The target is alkylmercury lyase.

Target sequence: MHHNAMNIELLIVPDCPNTRTAADHLHQELDRLDLRDVTFRTRTITSQAEAEAAHFTGSPTILIDGSDPFAEPGRAPGPTCRMYRAPEGLPGVPTANQLRGALADALRGEPVARHPDR

Starting nanobody sequence: EVQLVESGGGVVQPGGSLRLSCAASGFTFDLPLMYWYRQAAGIERELIASITSDGSTVYVDSVKGRFTISRDNSENTMYLQMNSLRAEDTGLYYCATRPPGEGSRNKVWGQGTLVTVSS

Modelled complex:
């Protein structure tokens, strides 16, 4: 019996130096939460047009169920680097604690509007 | 191609300490996410700690405060310092790594090192 599965995408630019770290933080938190059936896909954004279509405001971006939990209003889409606000500074990836919060919110989160059995 | 070799297991009394090592070799990618798992008799392997290439650590509640995971990237070696050991920590301890790639795919496992906590 499958429950509603969380969908995760890792959006990056080519040769992003933070790709490995972002993927490692994701895997680390998914493993800690014992979310064995949750995987993520990596998608490379190579142009301004692609960035605009995806609302991609910088590499790396993590989408949980199509939404960026760290979205900042007013950030223009673009195939560029990104920083995240954390207590210890402005890292280039979400921290493990930030991801834990975002994943926990998604598990509890707003009611899934189209839960399969409704 | 990636090979992991654990060492440092042994017999120790309750309250004692052990330090496990996991030497990694044969990889063709930058430093991977590494894990310690343990397996008691009759139970599935359980994750106990993990560490990223940049040193971010995660522990399960049952070992938090007692175990410390660390790594030496220049030696491609991961460690597990185990303090305040209890009988329920007895088991086969495995290191593991996730090769680079998408999603939660197969991990590469070591052969395990036995830790016995007994009086």
């Amino acid at each position: 019996m499958h429950h509603n599965a969380m969908n995760i995408e890792l959006l990056i630019v080519p040769d992003c130096p933070n790709t490995r770290t972002a993927a490692d933080h994701l895997h680390q938190e998914l493993d800690r939460l014992d979310l064995r059936d949750v995987t993520f896909r990596t998608r490379t954004i190579t142009s301004q047009a692609e960035a605009e279509a995806a609302h991609f405001t910088g590499s790396p971006t993590i989408l949980i169920d199509g939404s960026d939990p760290f979205a900042e209003p007013g950030r223009a889409p673009g195939p560029t680097c990104r920083m995240y606000r954390a207590p210890e500074g402005l890292p280039g990836v979400p921290t493990a604690n930030q991801l834990r919060g975002a994943l926990a919110d998604a598990l509890r989160g707003e009611p899934v509007a189209r839960h399969p059995d409704r | 191609e990636v090979q992991l070799v654990e060492s440092g297991g042994g017999v120790v009394q309750p309250g004692g300490s052990l330090r496990l090592s996991c030497a990694a070799s044969g990889f063709t990618f930058d430093l991977p996410l590494m894990y310690w798992y343990r397996q008691a008799a009759g139970i599935e392997r359980e994750l106990i700690a993990s560490i990223t290439s940049d040193g971010s650590t995660v522990y399960v509640d049952s070992v938090k405060g007692r175990f410390t995971i660390s790594r030496d990237n220049s030696e491609n070696t991961m460690y597990l310092q185990m303090n305040s050991l209890r009988a329920e920590d007895t088991g086969l301890y495995y290191c593991a790594t996730r090769p680079p790639g998408e999603g939660s795919r197969n991990k590469v496992w070591g052969q395990g090192t036995l830790v016995t906590v007994s009086s």

Every structure and binding effect described here is a computed prediction, not a measurement.

The binder's F29, in CDR1, has no steady contact with the target. Does the swap F29D make the binder less effective?

No, it is predicted to be about equally effective. The aspartate only grazes target R20, and binder E102 loses its packing against target R41. The starting design remains the reference, the best design so far, on which each swap is made.

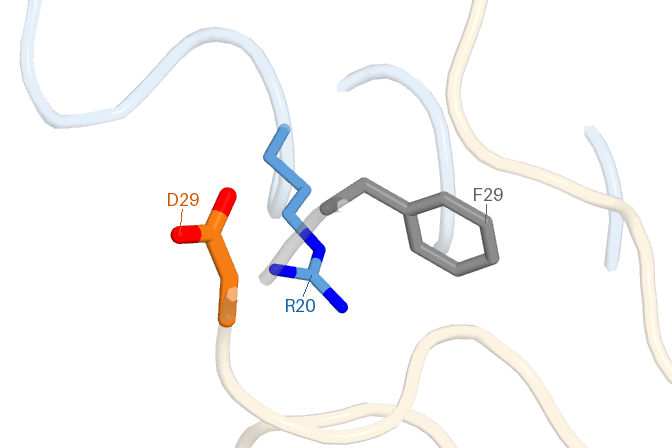
F29D near target R20, with the old binder laid onto the new pose, the old side chain gray, the new one orange and the target residue blue. Each close-up shows one of several predicted models, with close polar atoms joined by dashes; the text follows the consensus of the predictions, so the two can differ.

Would G103Y, replacing a CDR3 glycine that just brushes target H27, T39 and F40, hurt the binder's grip?

No, predicted binding holds about steady, and the reference stays. The tyrosine lies against target H27 and F40 and makes a backbone hydrogen bond with H27. Losses elsewhere, including the hydrogen bond from binder D54 to target H25, may offset those gains.

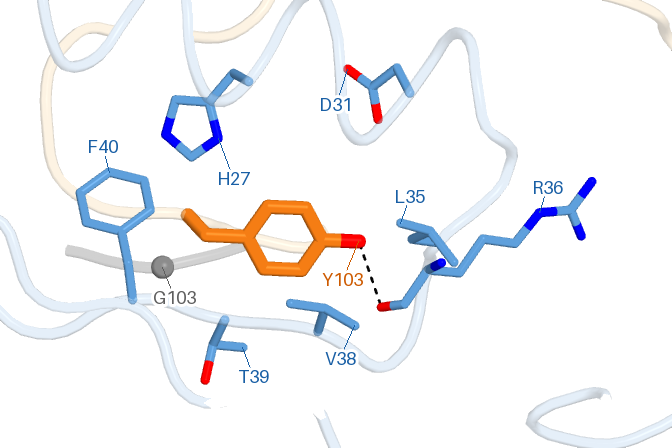
G103Y with target H27, D31, T39, F40 and nearby residues.

Binder Y35, in CDR1, rests against target D31 and hydrogen-bonds to it. What is the predicted consequence of Y35K?

Decline. The variant cannot be placed on the target with confidence. Lysine could in principle pair with aspartate, but charge apparently does not replace the tyrosine's ring and hydroxyl.

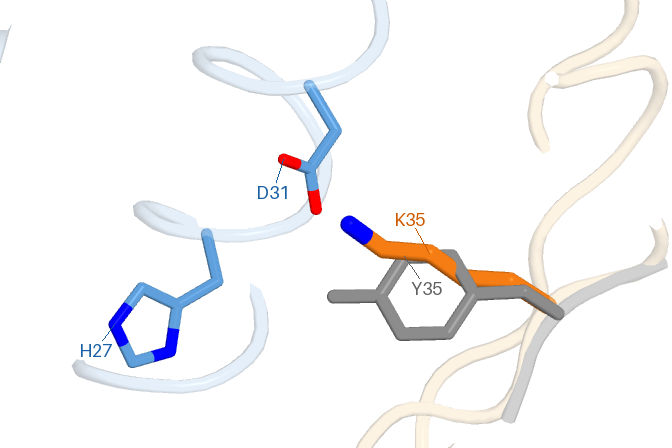
Y35K laid onto the earlier design's pose, with target H27 and D31.

Binder R98, in CDR3, leans on target H27 and forms a salt bridge with target D31. What happens to binding with R98S?

Predicted binding decreases. No reliable pose emerges, plausibly because a short, neutral serine can neither reach H27 nor balance the charge of D31.

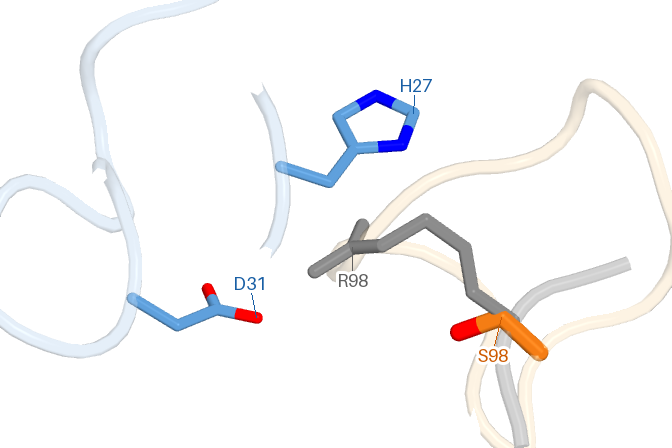
R98S with target H27 and D31.

Does F29V, at the CDR1 position that lacks a steady target contact, make the binder less effective?

No, it is expected to bind about as well, so the reference keeps F29. Valine only skims target R20, and binder E102 again comes away from target R41. With aspartate and valine both tolerated, this side chain seems to contribute little.

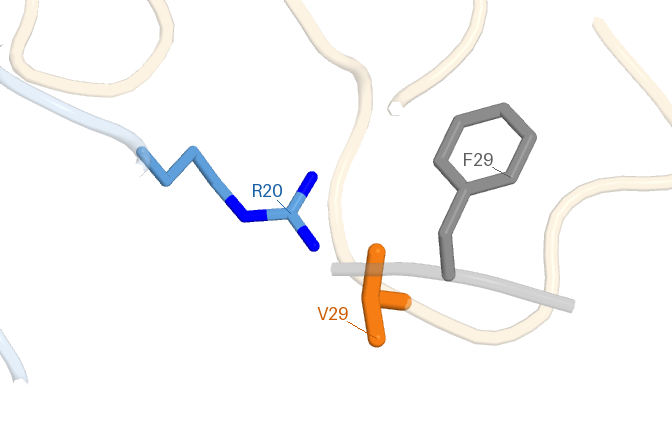
F29V beside target R20.

Would Y35H, replacing the tyrosine that touches and hydrogen-bonds to target D31, loosen the binder's grip?

Yes, it is predicted to weaken binding, and the pose becomes uncertain. Histidine is aromatic and can form hydrogen bonds, but its shorter reach probably cannot reproduce the tyrosine's geometry.

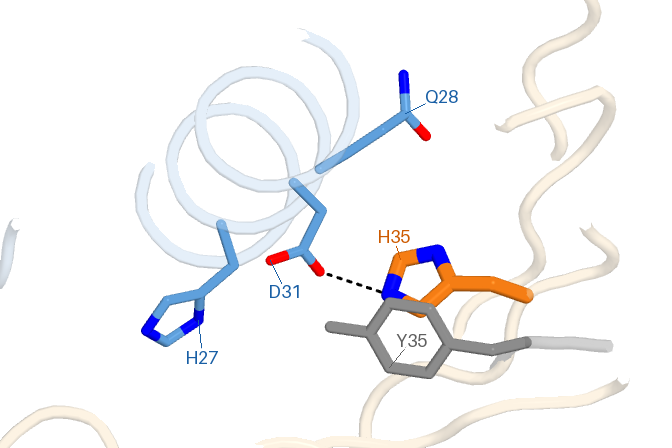
Y35H with target H27, Q28 and D31.

Binder V58, in CDR2, sits against target Q28 and R32. What effect is V58T expected to have on binding?

Essentially none, and the reference is unchanged. Threonine keeps the Q28 contact but loses the one with R32. Its similar branched shape may be enough here.

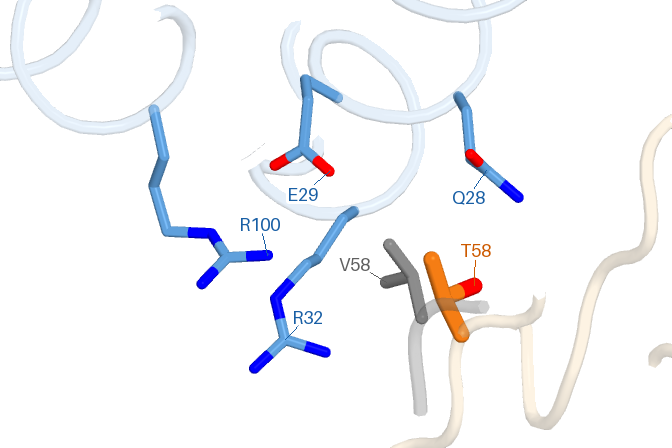
V58T with target Q28, E29, R32 and R100.

Binder L33, in CDR1, nestles among D24, H27 and Q28 on a target helix. What happens if L33E is introduced?

Computed binding falls, with no dependable pose. The swap would replace nonpolar packing with a negative charge near target D24, a likely source of repulsion.

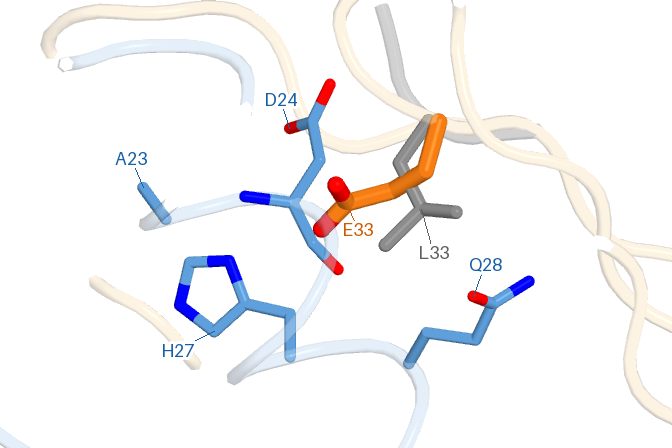
L33E laid onto the earlier design's pose, with target A23, D24, H27 and Q28.

Does Y35R, giving up the tyrosine's packing and hydrogen bond at target D31, leave the binder less effective?

Yes, it is predicted to be less effective, and its placement is unresolved. Arginine offers a flat, positive group that often suits aspartate, so the result suggests that precise fit matters more here than opposite charge.

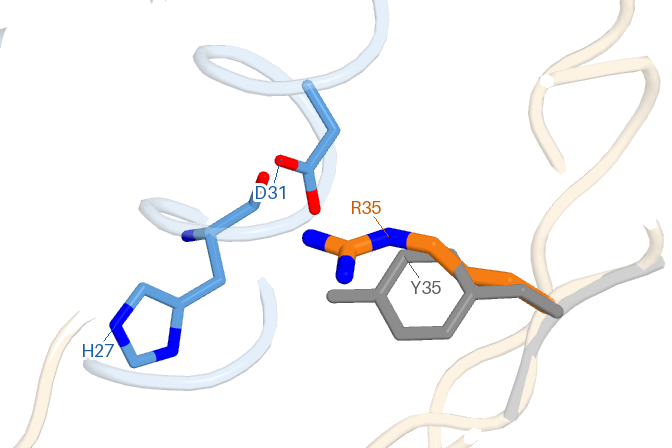
Y35R laid onto the earlier design's pose, with target H27 and D31.

Would L33K, putting a positive charge where leucine meets target D24, H27 and Q28, hurt the grip?

Yes, modelled binding weakens, and no convincing pose is found. Since either charge fares poorly, the likelier common cause is the cost of burying a charged group where a nonpolar one fits.

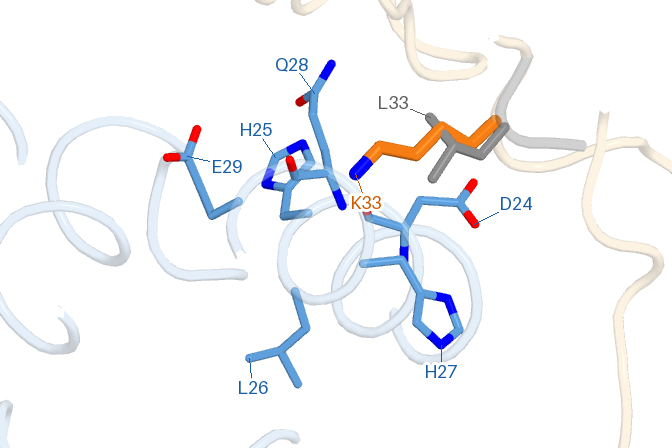
L33K laid onto the earlier design's pose, with target D24 through E29.

What is predicted for L33I, which changes the branching of the side chain against target D24, H27 and Q28?

Improvement. Isoleucine preserves that packing and adds a backbone hydrogen bond with D24. Binder S53 also gains a backbone hydrogen bond with target D24 and settles against target R20. Branching nearer the main chain may seat the binder more snugly on the helix. L33I joins the reference.

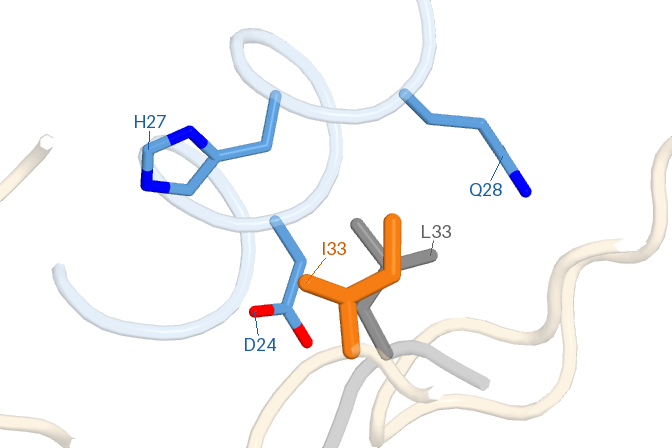
L33I with target D24, H27 and Q28.

In this reference, binder D30 in CDR1 forms a salt bridge with target R20. What does D30G do to binding?

Predicted binding increases. A backbone hydrogen bond to R20 replaces the salt bridge, and binder D54 gains packing against target H25. Glycine's flexibility may let the loop settle in a way that outweighs the lost ion pair. The reference becomes L33I+D30G.

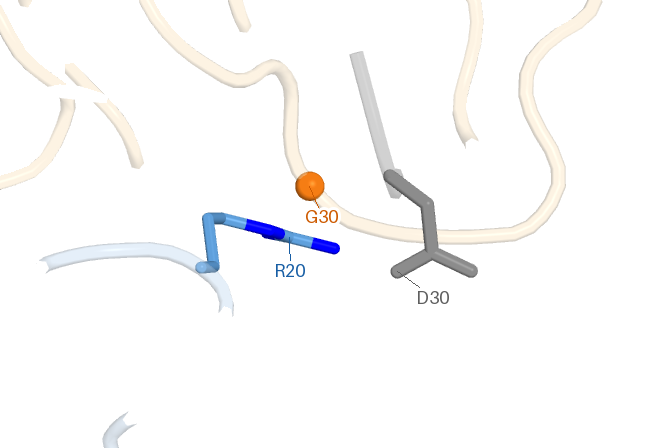
D30G beside target R20.

Binder N106, in CDR3, makes no lasting contact with the target. Does N106D make the binder less effective?

No, it is predicted to be more effective. The aspartate makes no lasting contact either, so the effect is probably indirect, perhaps through the loop's shape. The main-chain hydrogen bond with target F40 passes from binder G103 to S104. Binder G103 and F29 gain backbone hydrogen bonds to target T42 and R20 respectively, while binder R98 loses a hydrogen bond to target H27. This round makes L33I+D30G+N106D the reference.

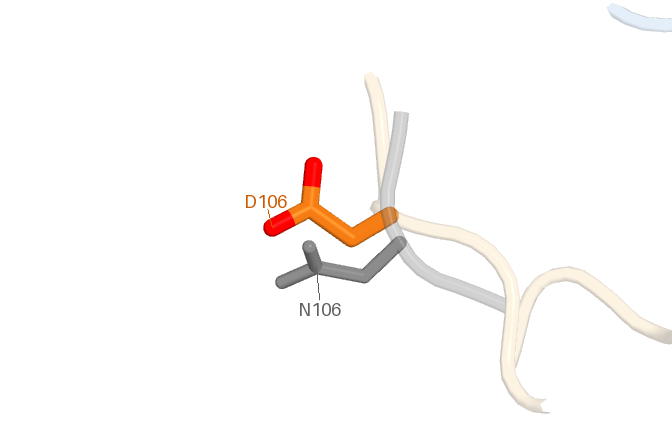
N106D, with no target residue close enough to be drawn.

Binder G103 now has a backbone hydrogen bond to T42, on a target strand. Would G103D hurt the grip?

Yes, binding is expected to weaken. The aspartate lies against target R41, forms a salt bridge with it and hydrogen-bonds to the backbone of T42, so its own contacts do not explain the decline. Binder R105 loses its packing on target H27, which may signal a cost elsewhere in the loop.

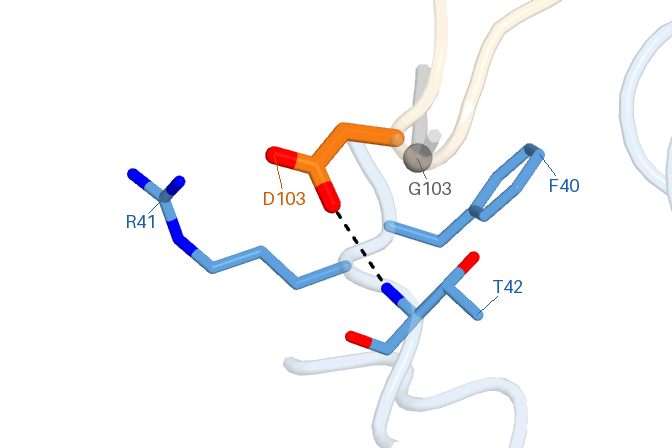
G103D with target F40, R41 and T42.

Binder R105, in CDR3, rests on target H27 and makes a backbone hydrogen bond with it. Which word sums up the predicted effect of R105N?

Decline. The asparagine merely brushes target R36 through T39, and binder G103 loses its bond to target T42 while regaining one with F40. Binder D54 and S104 also slip off target T21 and T39 respectively. Arginine's long side chain probably helps brace the loop against H27.

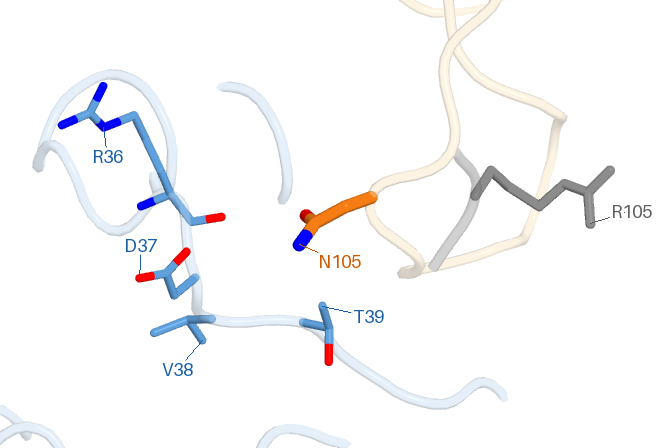
R105N with target R36, D37, V38 and T39, the old binder laid onto the new pose.

Binder Y35 still lies against target D31 and hydrogen-bonds to it. What happens when Y35W is introduced?

Predicted binding drops sharply, and no trustworthy pose remains. Tryptophan is bulkier and lacks the hydroxyl. Together with the lysine, histidine and arginine rounds, this suggests a site fitted to tyrosine's particular shape and hydrogen bond.

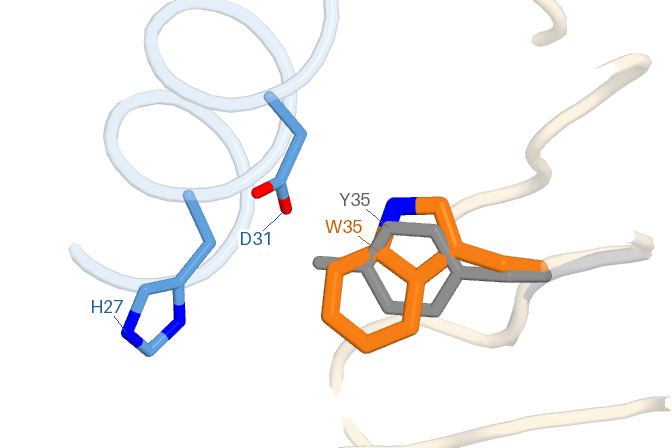
Y35W laid onto the earlier design's pose, with target H27 and D31.

Binder P32, in CDR1, makes only glancing contact with target R20 and D24. Does P32Y render the binder less effective?

Yes, it is predicted to be far less effective. The tyrosine and binder L31 both come to rest on target R20, but binder F29 loses its bond to that arginine. Binder I33 leaves target H27, and binder L47 shifts from target D31 to R32. Trading a compact, rigid proline for a large ring probably disturbs the loop and the way the binder sits.

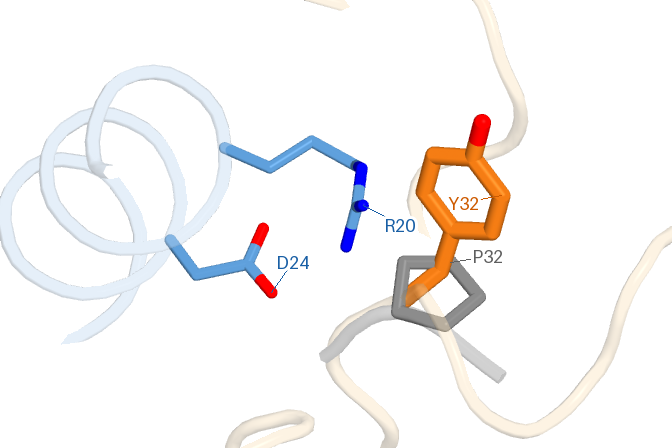
P32Y with target R20 and D24.

Which design comes out best overall?

L33I+D30G+N106D does. It is predicted to bind far better than the starting design, and its interface is modelled with confidence.

Final sequence: EVQLVESGGGVVQPGGSLRLSCAASGFTFGLPIMYWYRQAAGIERELIASITSDGSTVYVDSVKGRFTISRDNSENTMYLQMNSLRAEDTGLYYCATRPPGEGSRDKVWGQGTLVTVSS

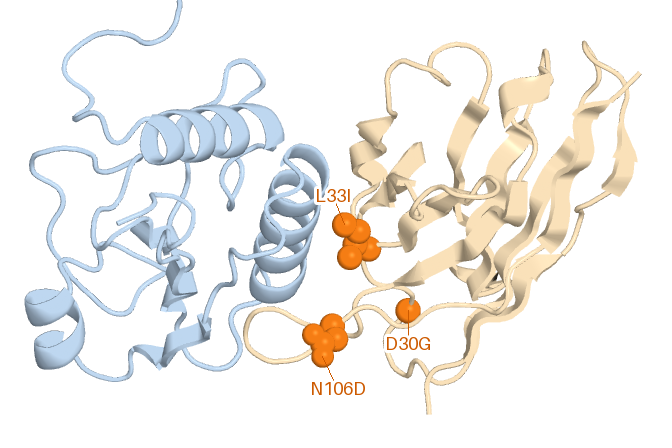
The whole final complex, with the target pale blue, the binder pale orange and the side chains that differ from the start as orange spheres.

What does this target want from a binder?

The predictions favor a close fit along the target helix from R20 to R32. Target D31 is met by the binder's tyrosine at 35 and the positive charges of R98 and K107, while target D24, H27 and Q28 prefer a branched, nonpolar side chain at binder position 33, with isoleucine the best tried. Small polar CDR2 residues (S50, T52, S53, D54 and S56) line the same helix, though they and K107 are untested by swaps.

In the binder's loops, the predictions favor glycine at 30, proline at 32, arginine at 105 and aspartate at 106, with G103 and S104 bonding through their backbones to target T42 and F40. Binder positions 29 and 58 tolerate the swaps tried. The predictions argue against charge at 33, replacing Y35, shortening R98 or R105, a bulky ring at 32 and aspartate at 103, even though that aspartate gains a salt bridge.